Engineer: An exposed methionine sits among glutamates on the helical surface of this target, a Tsi6 domain-containing protein from Bacteroidota.

The target sequence is: MTNTENLRNACEAASQVFAKINKGRYIDLQSKLEYCIGSYDHDKNPVGLYEFGEVAVMELKAFKEQNPRKVNKKIIEDLEKSLKS

The starting binder is a nanobody: EVQLVESGGGLVQPGGSLRLSCAASGRISGVIVLGWFRQAPGKGRELVASIFIRFGSTYYPDSVEGRFTISRDNAKRMVYLQMNSLRAEDTAVYYCAALAFLPGGREEIYWGQGTQVTVSS

A model of the two together, with the target as the first chain:
Amino acid sequence: MTNTENLRNACEAASQVFAKINKGRYIDLQSKLEYCIGSYDHDKNPVGLYEFGEVAVMELKAFKEQNPRKVNKKIIEDLEKSLKS
Amino acid sequence: EVQLVESGGGLVQPGGSLRLSCAASGRISGVIVLGWFRQAPGKGRELVASIFIRFGSTYYPDSVEGRFTISRDNAKRMVYLQMNSLRAEDTAVYYCAALAFLPGGREEIYWGQGTQVTVSS
Repeated sequence: MTNTENLRNACEAASQVFAKINKGRYIDLQSKLEYCIGSYDHDKNPVGLYEFGEVAVMELKAFKEQNPRKVNKKIIEDLEKSLKS
Repeated sequence: EVQLVESGGGLVQPGGSLRLSCAASGRISGVIVLGWFRQAPGKGRELVASIFIRFGSTYYPDSVEGRFTISRDNAKRMVYLQMNSLRAEDTAVYYCAALAFLPGGREEIYWGQGTQVTVSS
């Protein structure tokens, strides 16, 4: 699996976490992530995944600080690794 | 490590404007995203603006889009949040935040101490 394919899948996992913890706060970010996933699937341009992947890391870390048992750290770690290219 | 110091909070009437400032210092060369979060009483921290350092791309949730603008001044190592058309629901402690690389490829979020914004008649 290519490095950008790993990023795409990590962003999808983050989107699913946001859907699960969604109280309206993450709908906008989730929508951005889903758009970027679909765009990548179509033309393999990963620019949006890199940008919104980093925003997702920031949001997940901020949420995990106040809700440590509600986010699996592996999801954050996988996303961090895939953003490093 | 990154140190962040916010300023500019205060009391403002509904419909008013306020500009928050955040001075960044320390190992800022590794910063990936700068942002503003807010936390109202009894609620979790909510991201209200972010700027991606490499390309300058911004993100806002719908609740503040069109009213809030994040910007930065690289020479002064400052980040700003311009808040217009303020509403009572914008009342919160506002935190400057930075996401930065650590050695080994992990990322760390750093927080300022917060500045109170109160929107009241």

How do they meet?

Analyst: All structures and outcomes here are computational predictions, with nothing measured. Numbering runs sequentially along each chain, not by an antibody scheme. That methionine, target M58, is surrounded by binder V33, F37, L99 and I109, while CDR2 reaches target E51 and the patch around L29.

Engineer: What does E107N+I109E do in CDR3?

Analyst: It ranks far worse than the start, our initial reference. Originally, E107's backbone hydrogen-bonds to target K61 and E80, and I109 rests on target M58. The variant has no reliable pose, so a penalty for putting charge against methionine is only an inference.

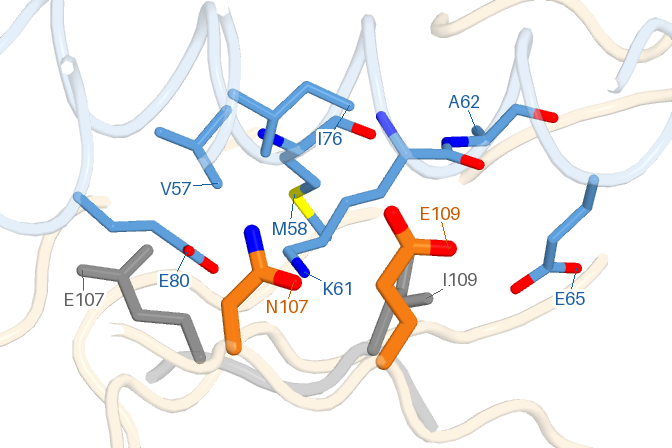
E107N+I109E overlaid on the reference pose near target M58, K61 and E80, with old side chains gray, new ones orange and target residues blue. Dashes in these pictures mark polar contacts in a single prediction; the description keeps to bonds found in a majority of the models.

Engineer: And G35R+Y59T, in CDR1 and CDR2?

Analyst: This is expected to reduce affinity sharply. G35 grazes target M58, while Y59 lies against target D28, L29, K32 and F52 and hydrogen-bonds to the L29 backbone. No dependable pose emerges; arginine may crowd the interface, and threonine may cover too little.

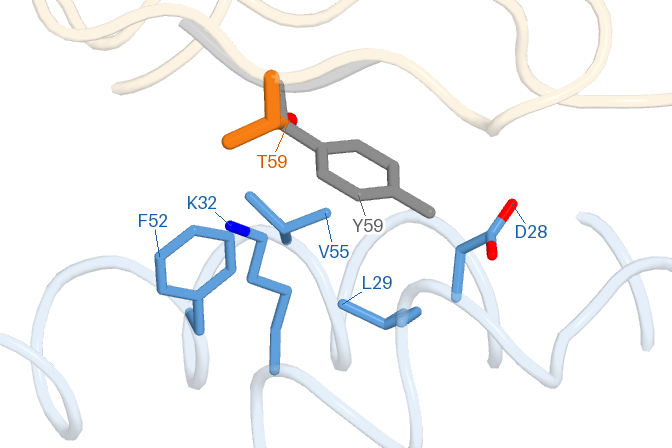
Y59T overlaid on the reference pose beside target D28, L29, K32 and F52.

Engineer: What about V33H+Y59H?

Analyst: It is far inferior by the score. Polar rings replace both the tyrosine and a CDR1 valine touching target E54 and M58. They may suit nonpolar packing poorly, but their placement is uncertain.

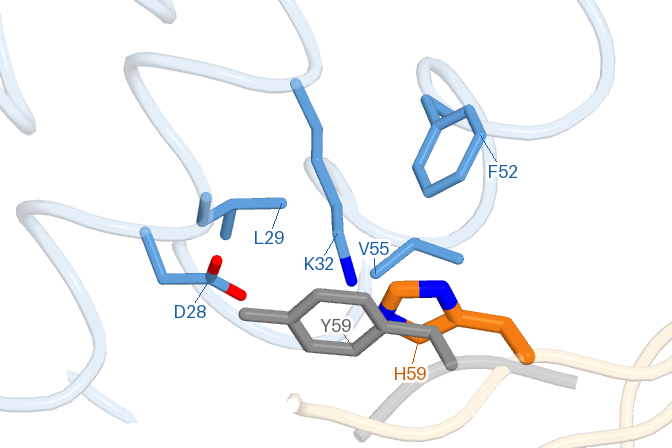
Y59H beside target D28, L29 and F52.

Engineer: How does Y59F+L99R fare?

Analyst: It ranks much worse, without a trustworthy pose. Phenylalanine lacks tyrosine's hydrogen-bonding hydroxyl, and arginine brings charge where CDR3's L99 meets target V57 and M58. Either could be responsible.

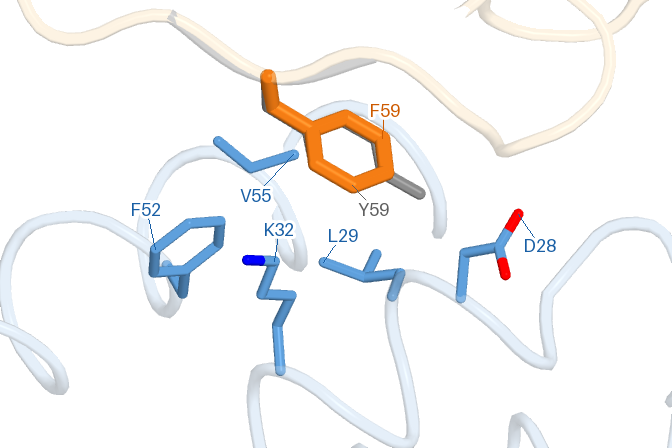
Y59F overlaid on the reference pose near target L29 and F52.

Engineer: And S50N+L99I?

Analyst: A large loss of affinity is expected. CDR2's S50 only brushes target V55, and L99 sits on target V57 and M58. Asparagine's bulk or isoleucine's earlier branching might fit badly, but there is no firm pose to explain it.

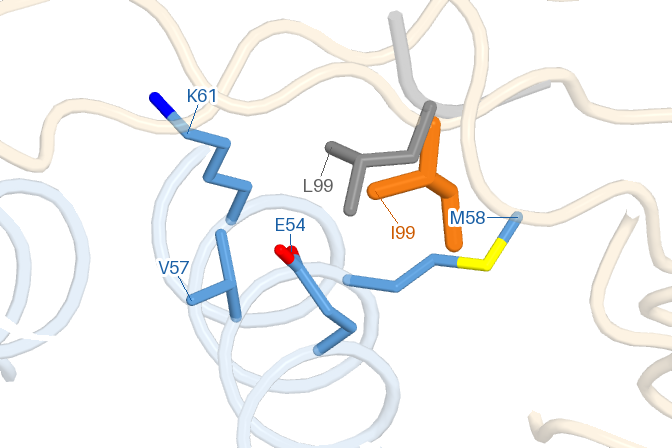
L99I overlaid on the reference pose near target V57 and M58.

Engineer: What happens with S57T+R106H?

Analyst: It ranks better and becomes the reference. In CDR2, T57 keeps serine's hydrogen bond to target E51 and adds packing on target E51 and F52, plausibly through its extra methyl. Binder F55 also reaches E51, though Y59 leaves target K32. In CDR3, H106 gives up arginine's salt bridge to target E77 and merely skims E80. The new packing may outweigh those losses, but neither change is isolated.

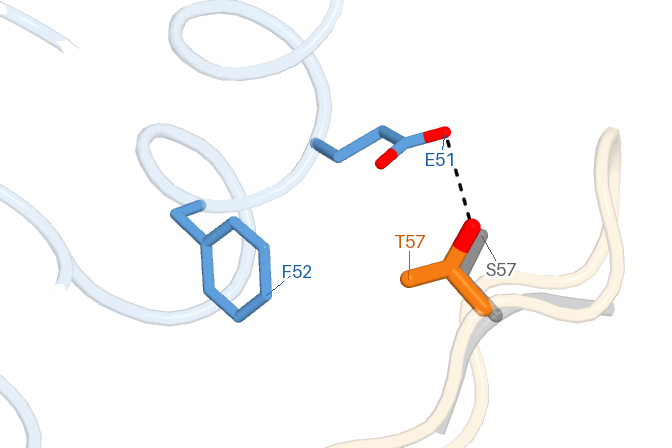
S57T beside target E51 and F52.

Engineer: From there, S50E+Y59T?

Analyst: The variant is far inferior by the score and cannot be placed reliably. It introduces charge where serine grazed target V55 and removes the ring covering target D28, L29 and F52. Both plausibly disfavor this partly nonpolar patch.

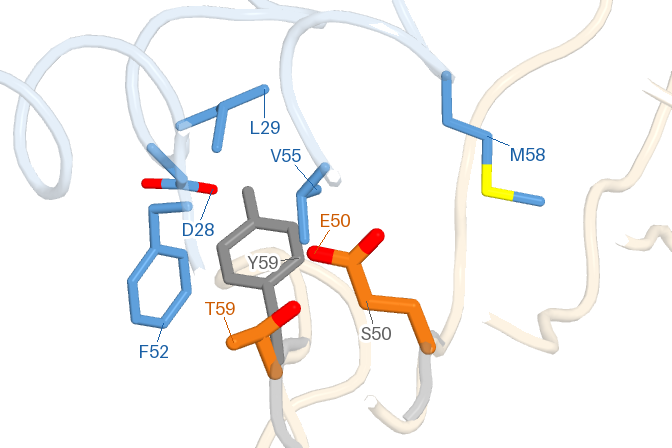
S50E+Y59T overlaid on the reference pose near target L29, F52 and V55.

Engineer: What about T57R+Y59H?

Analyst: It ranks far worse. R57 forms a salt bridge to target E51 but loses threonine's contact with target F52. H59 retains only that phenylalanine, dropping target D28 and L29, including the backbone hydrogen bond. The charge pair apparently cannot replace the lost fit.

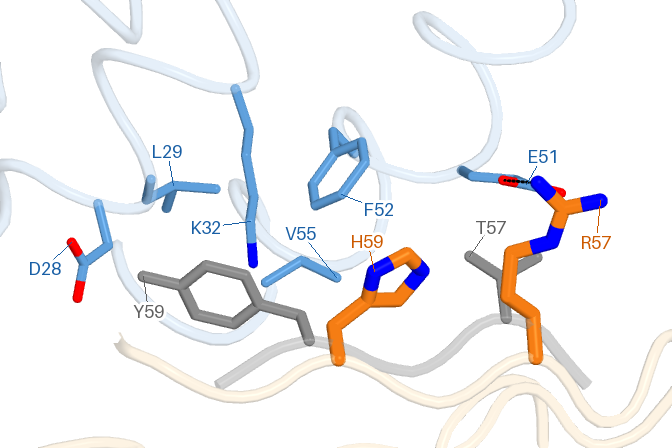
T57R+Y59H with target D28, L29, E51 and F52.

Engineer: And I32S+I109S?

Analyst: This is expected to reduce affinity greatly. In CDR1, S32 trades packing on target E54 for a hydrogen bond, while S109 scarcely reaches target M58. Framework F37 also loses target A62. Thinner nonpolar coverage of this helix is a likely cost.

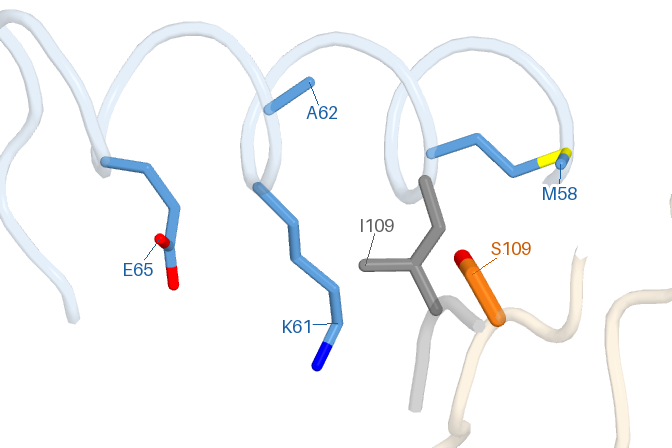
I109S near target M58, K61 and A62.

Engineer: How does Y59W+L99E compare?

Analyst: It is much inferior by the score. W59 preserves tyrosine's packing but not its hydrogen bond. E99 still touches target V57 and M58, but puts a negative charge near target E54, suggesting repulsion and a cost for shedding water.

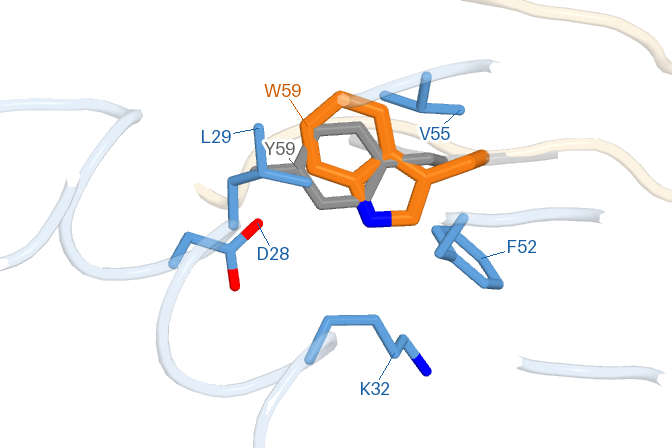
Y59W beside target D28, L29 and F52.

Engineer: What of T57L+I109V?

Analyst: It ranks far worse. L57 still touches target E51, but loses threonine's hydrogen bond there and its contact with target F52. V109 keeps target M58 and adds K61. The missing hydroxyl is a plausible cause, though valine's smaller size may matter too.

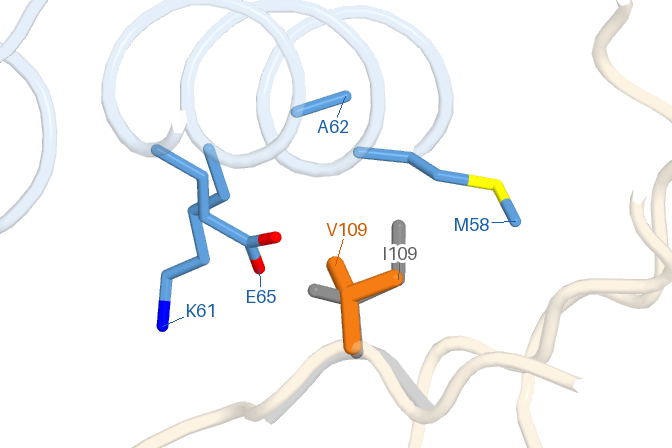
I109V near target M58 and K61.

Engineer: And E107R+I109T?

Analyst: Affinity is expected to fall steeply. Arginine removes E107's like-charge pairing with target E54 and E80, while threonine makes the contact with target M58 smaller and more polar. With no credible pose, their effects remain unresolved.

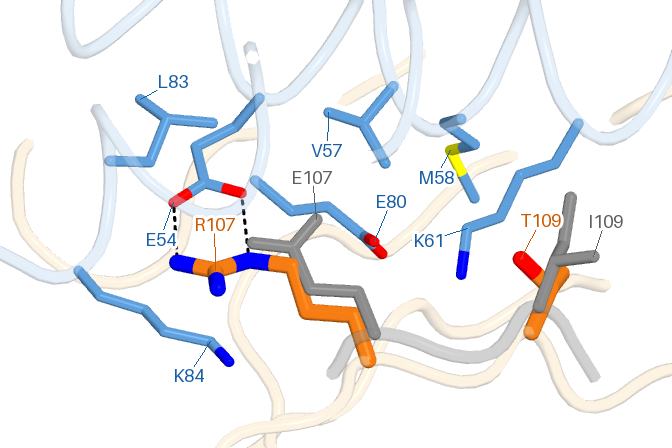
E107R+I109T near target E54, M58, K61 and E80.

Engineer: What does Y59W+G105K give?

Analyst: It ranks about level, so the reference stays. W59 again covers target D28, L29 and F52 without the hydrogen bond. In CDR3, G105 grazed target K84, whereas K105 finds no lasting partner. Tryptophan thus seems tolerable, which points to L99E as the likelier liability in the earlier pairing.

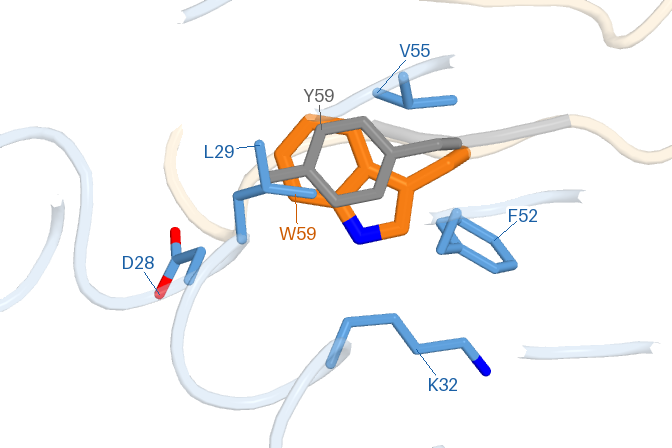
Y59W with target D28, L29, K32 and F52.

Engineer: How about F52L+I109L?

Analyst: It is superior by the score, and both changes carry forward. Where isoleucine met target M58, L109 spans M58, K61 and A62, and binder L99 also gains K61. In CDR2, L52 keeps target E51 but releases E54. Leucine's shape at 109 may follow the helix better, although the gain belongs to the pair.

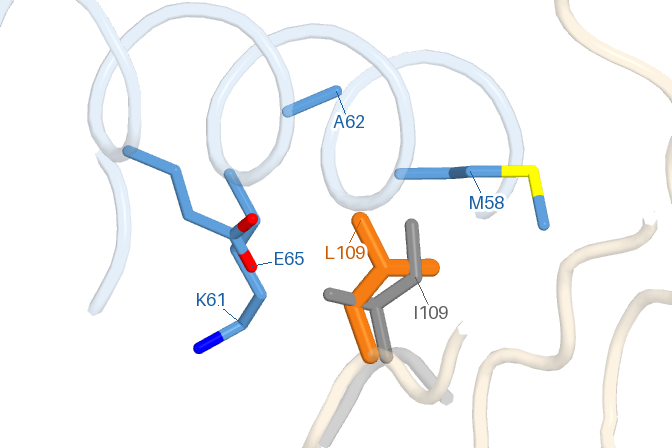
I109L beside target M58, K61 and A62.

Engineer: And I32T+L52T?

Analyst: This is expected to enhance affinity and becomes the reference. T32 keeps its packing on target E54, T52 keeps its packing on target E51, and each adds a hydrogen bond to its glutamate. Threonine probably suits these spots by offering a hydroxyl to the carboxylate and a methyl for packing; the earlier S32 supplied only the bond. Binder F55 also gains target V47, and F101 gains target L83.

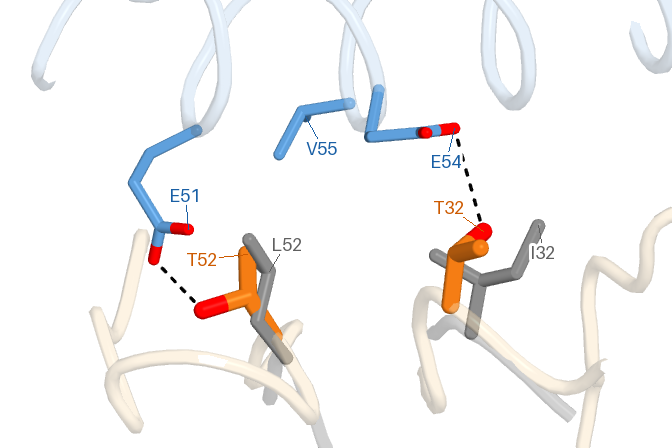
I32T+L52T beside target E51, E54 and V55.

Engineer: What does L99R+L109I do?

Analyst: It ranks far worse. R99 makes salt bridges to target E54 and E80, but leaves M58 and approaches the positive K61. I109 loses target A62, and binder H106 loses target E77 and E80. Again, salt bridges seem a poor exchange for close packing.

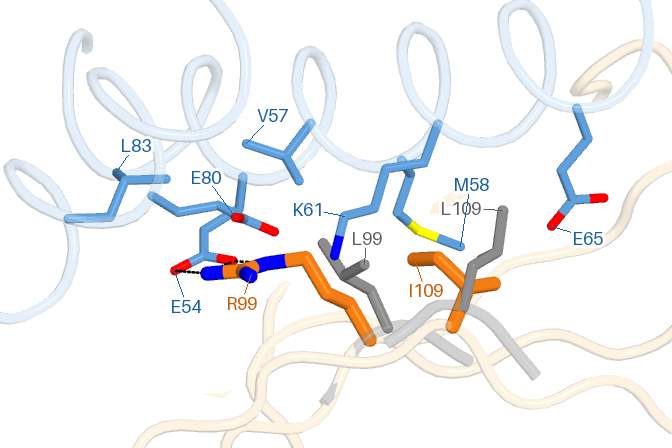
L99R+L109I near target E54, M58, K61 and E80.

Engineer: Which design is best overall?

Analyst: The one carrying I32T+F52T+S57T+R106H+I109L, which ranks far better than the start and has a confidently predicted interface.

Its sequence is: EVQLVESGGGLVQPGGSLRLSCAASGRISGVTVLGWFRQAPGKGRELVASITIRFGTTYYPDSVEGRFTISRDNAKRMVYLQMNSLRAEDTAVYYCAALAFLPGGHEELYWGQGTQVTVSS

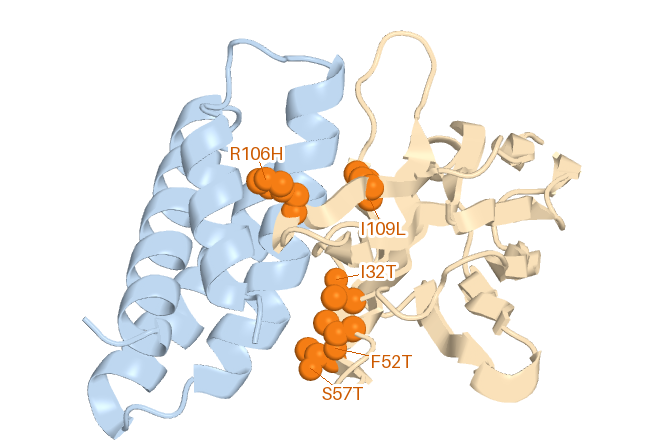
The whole final complex, with the target pale blue, the binder pale orange and side chains that differ from the start as orange spheres.

Engineer: What does this target want from a binder?

Analyst: The predictions favor nonpolar cover around target M58: leucines at binder 99 and 109, supported by V33 and framework F37 and L47, with W111 on nearby target A62 and E65. Against target E51 and E54, they favor threonines at binder 32, 52 and 57, which both pack and hydrogen-bond. Binder 59 appears to need a large aromatic over target D28, L29 and F52, with tyrosine retained and tryptophan tolerated.

They disfavor variants with charge at binder 99, small or polar residues at 109, smaller residues at 59, or larger ones at 50 and longer ones at 57. Because the changes come in pairs, these preferences are inferences, but they consistently argue against sacrificing snug packing to gain a salt bridge.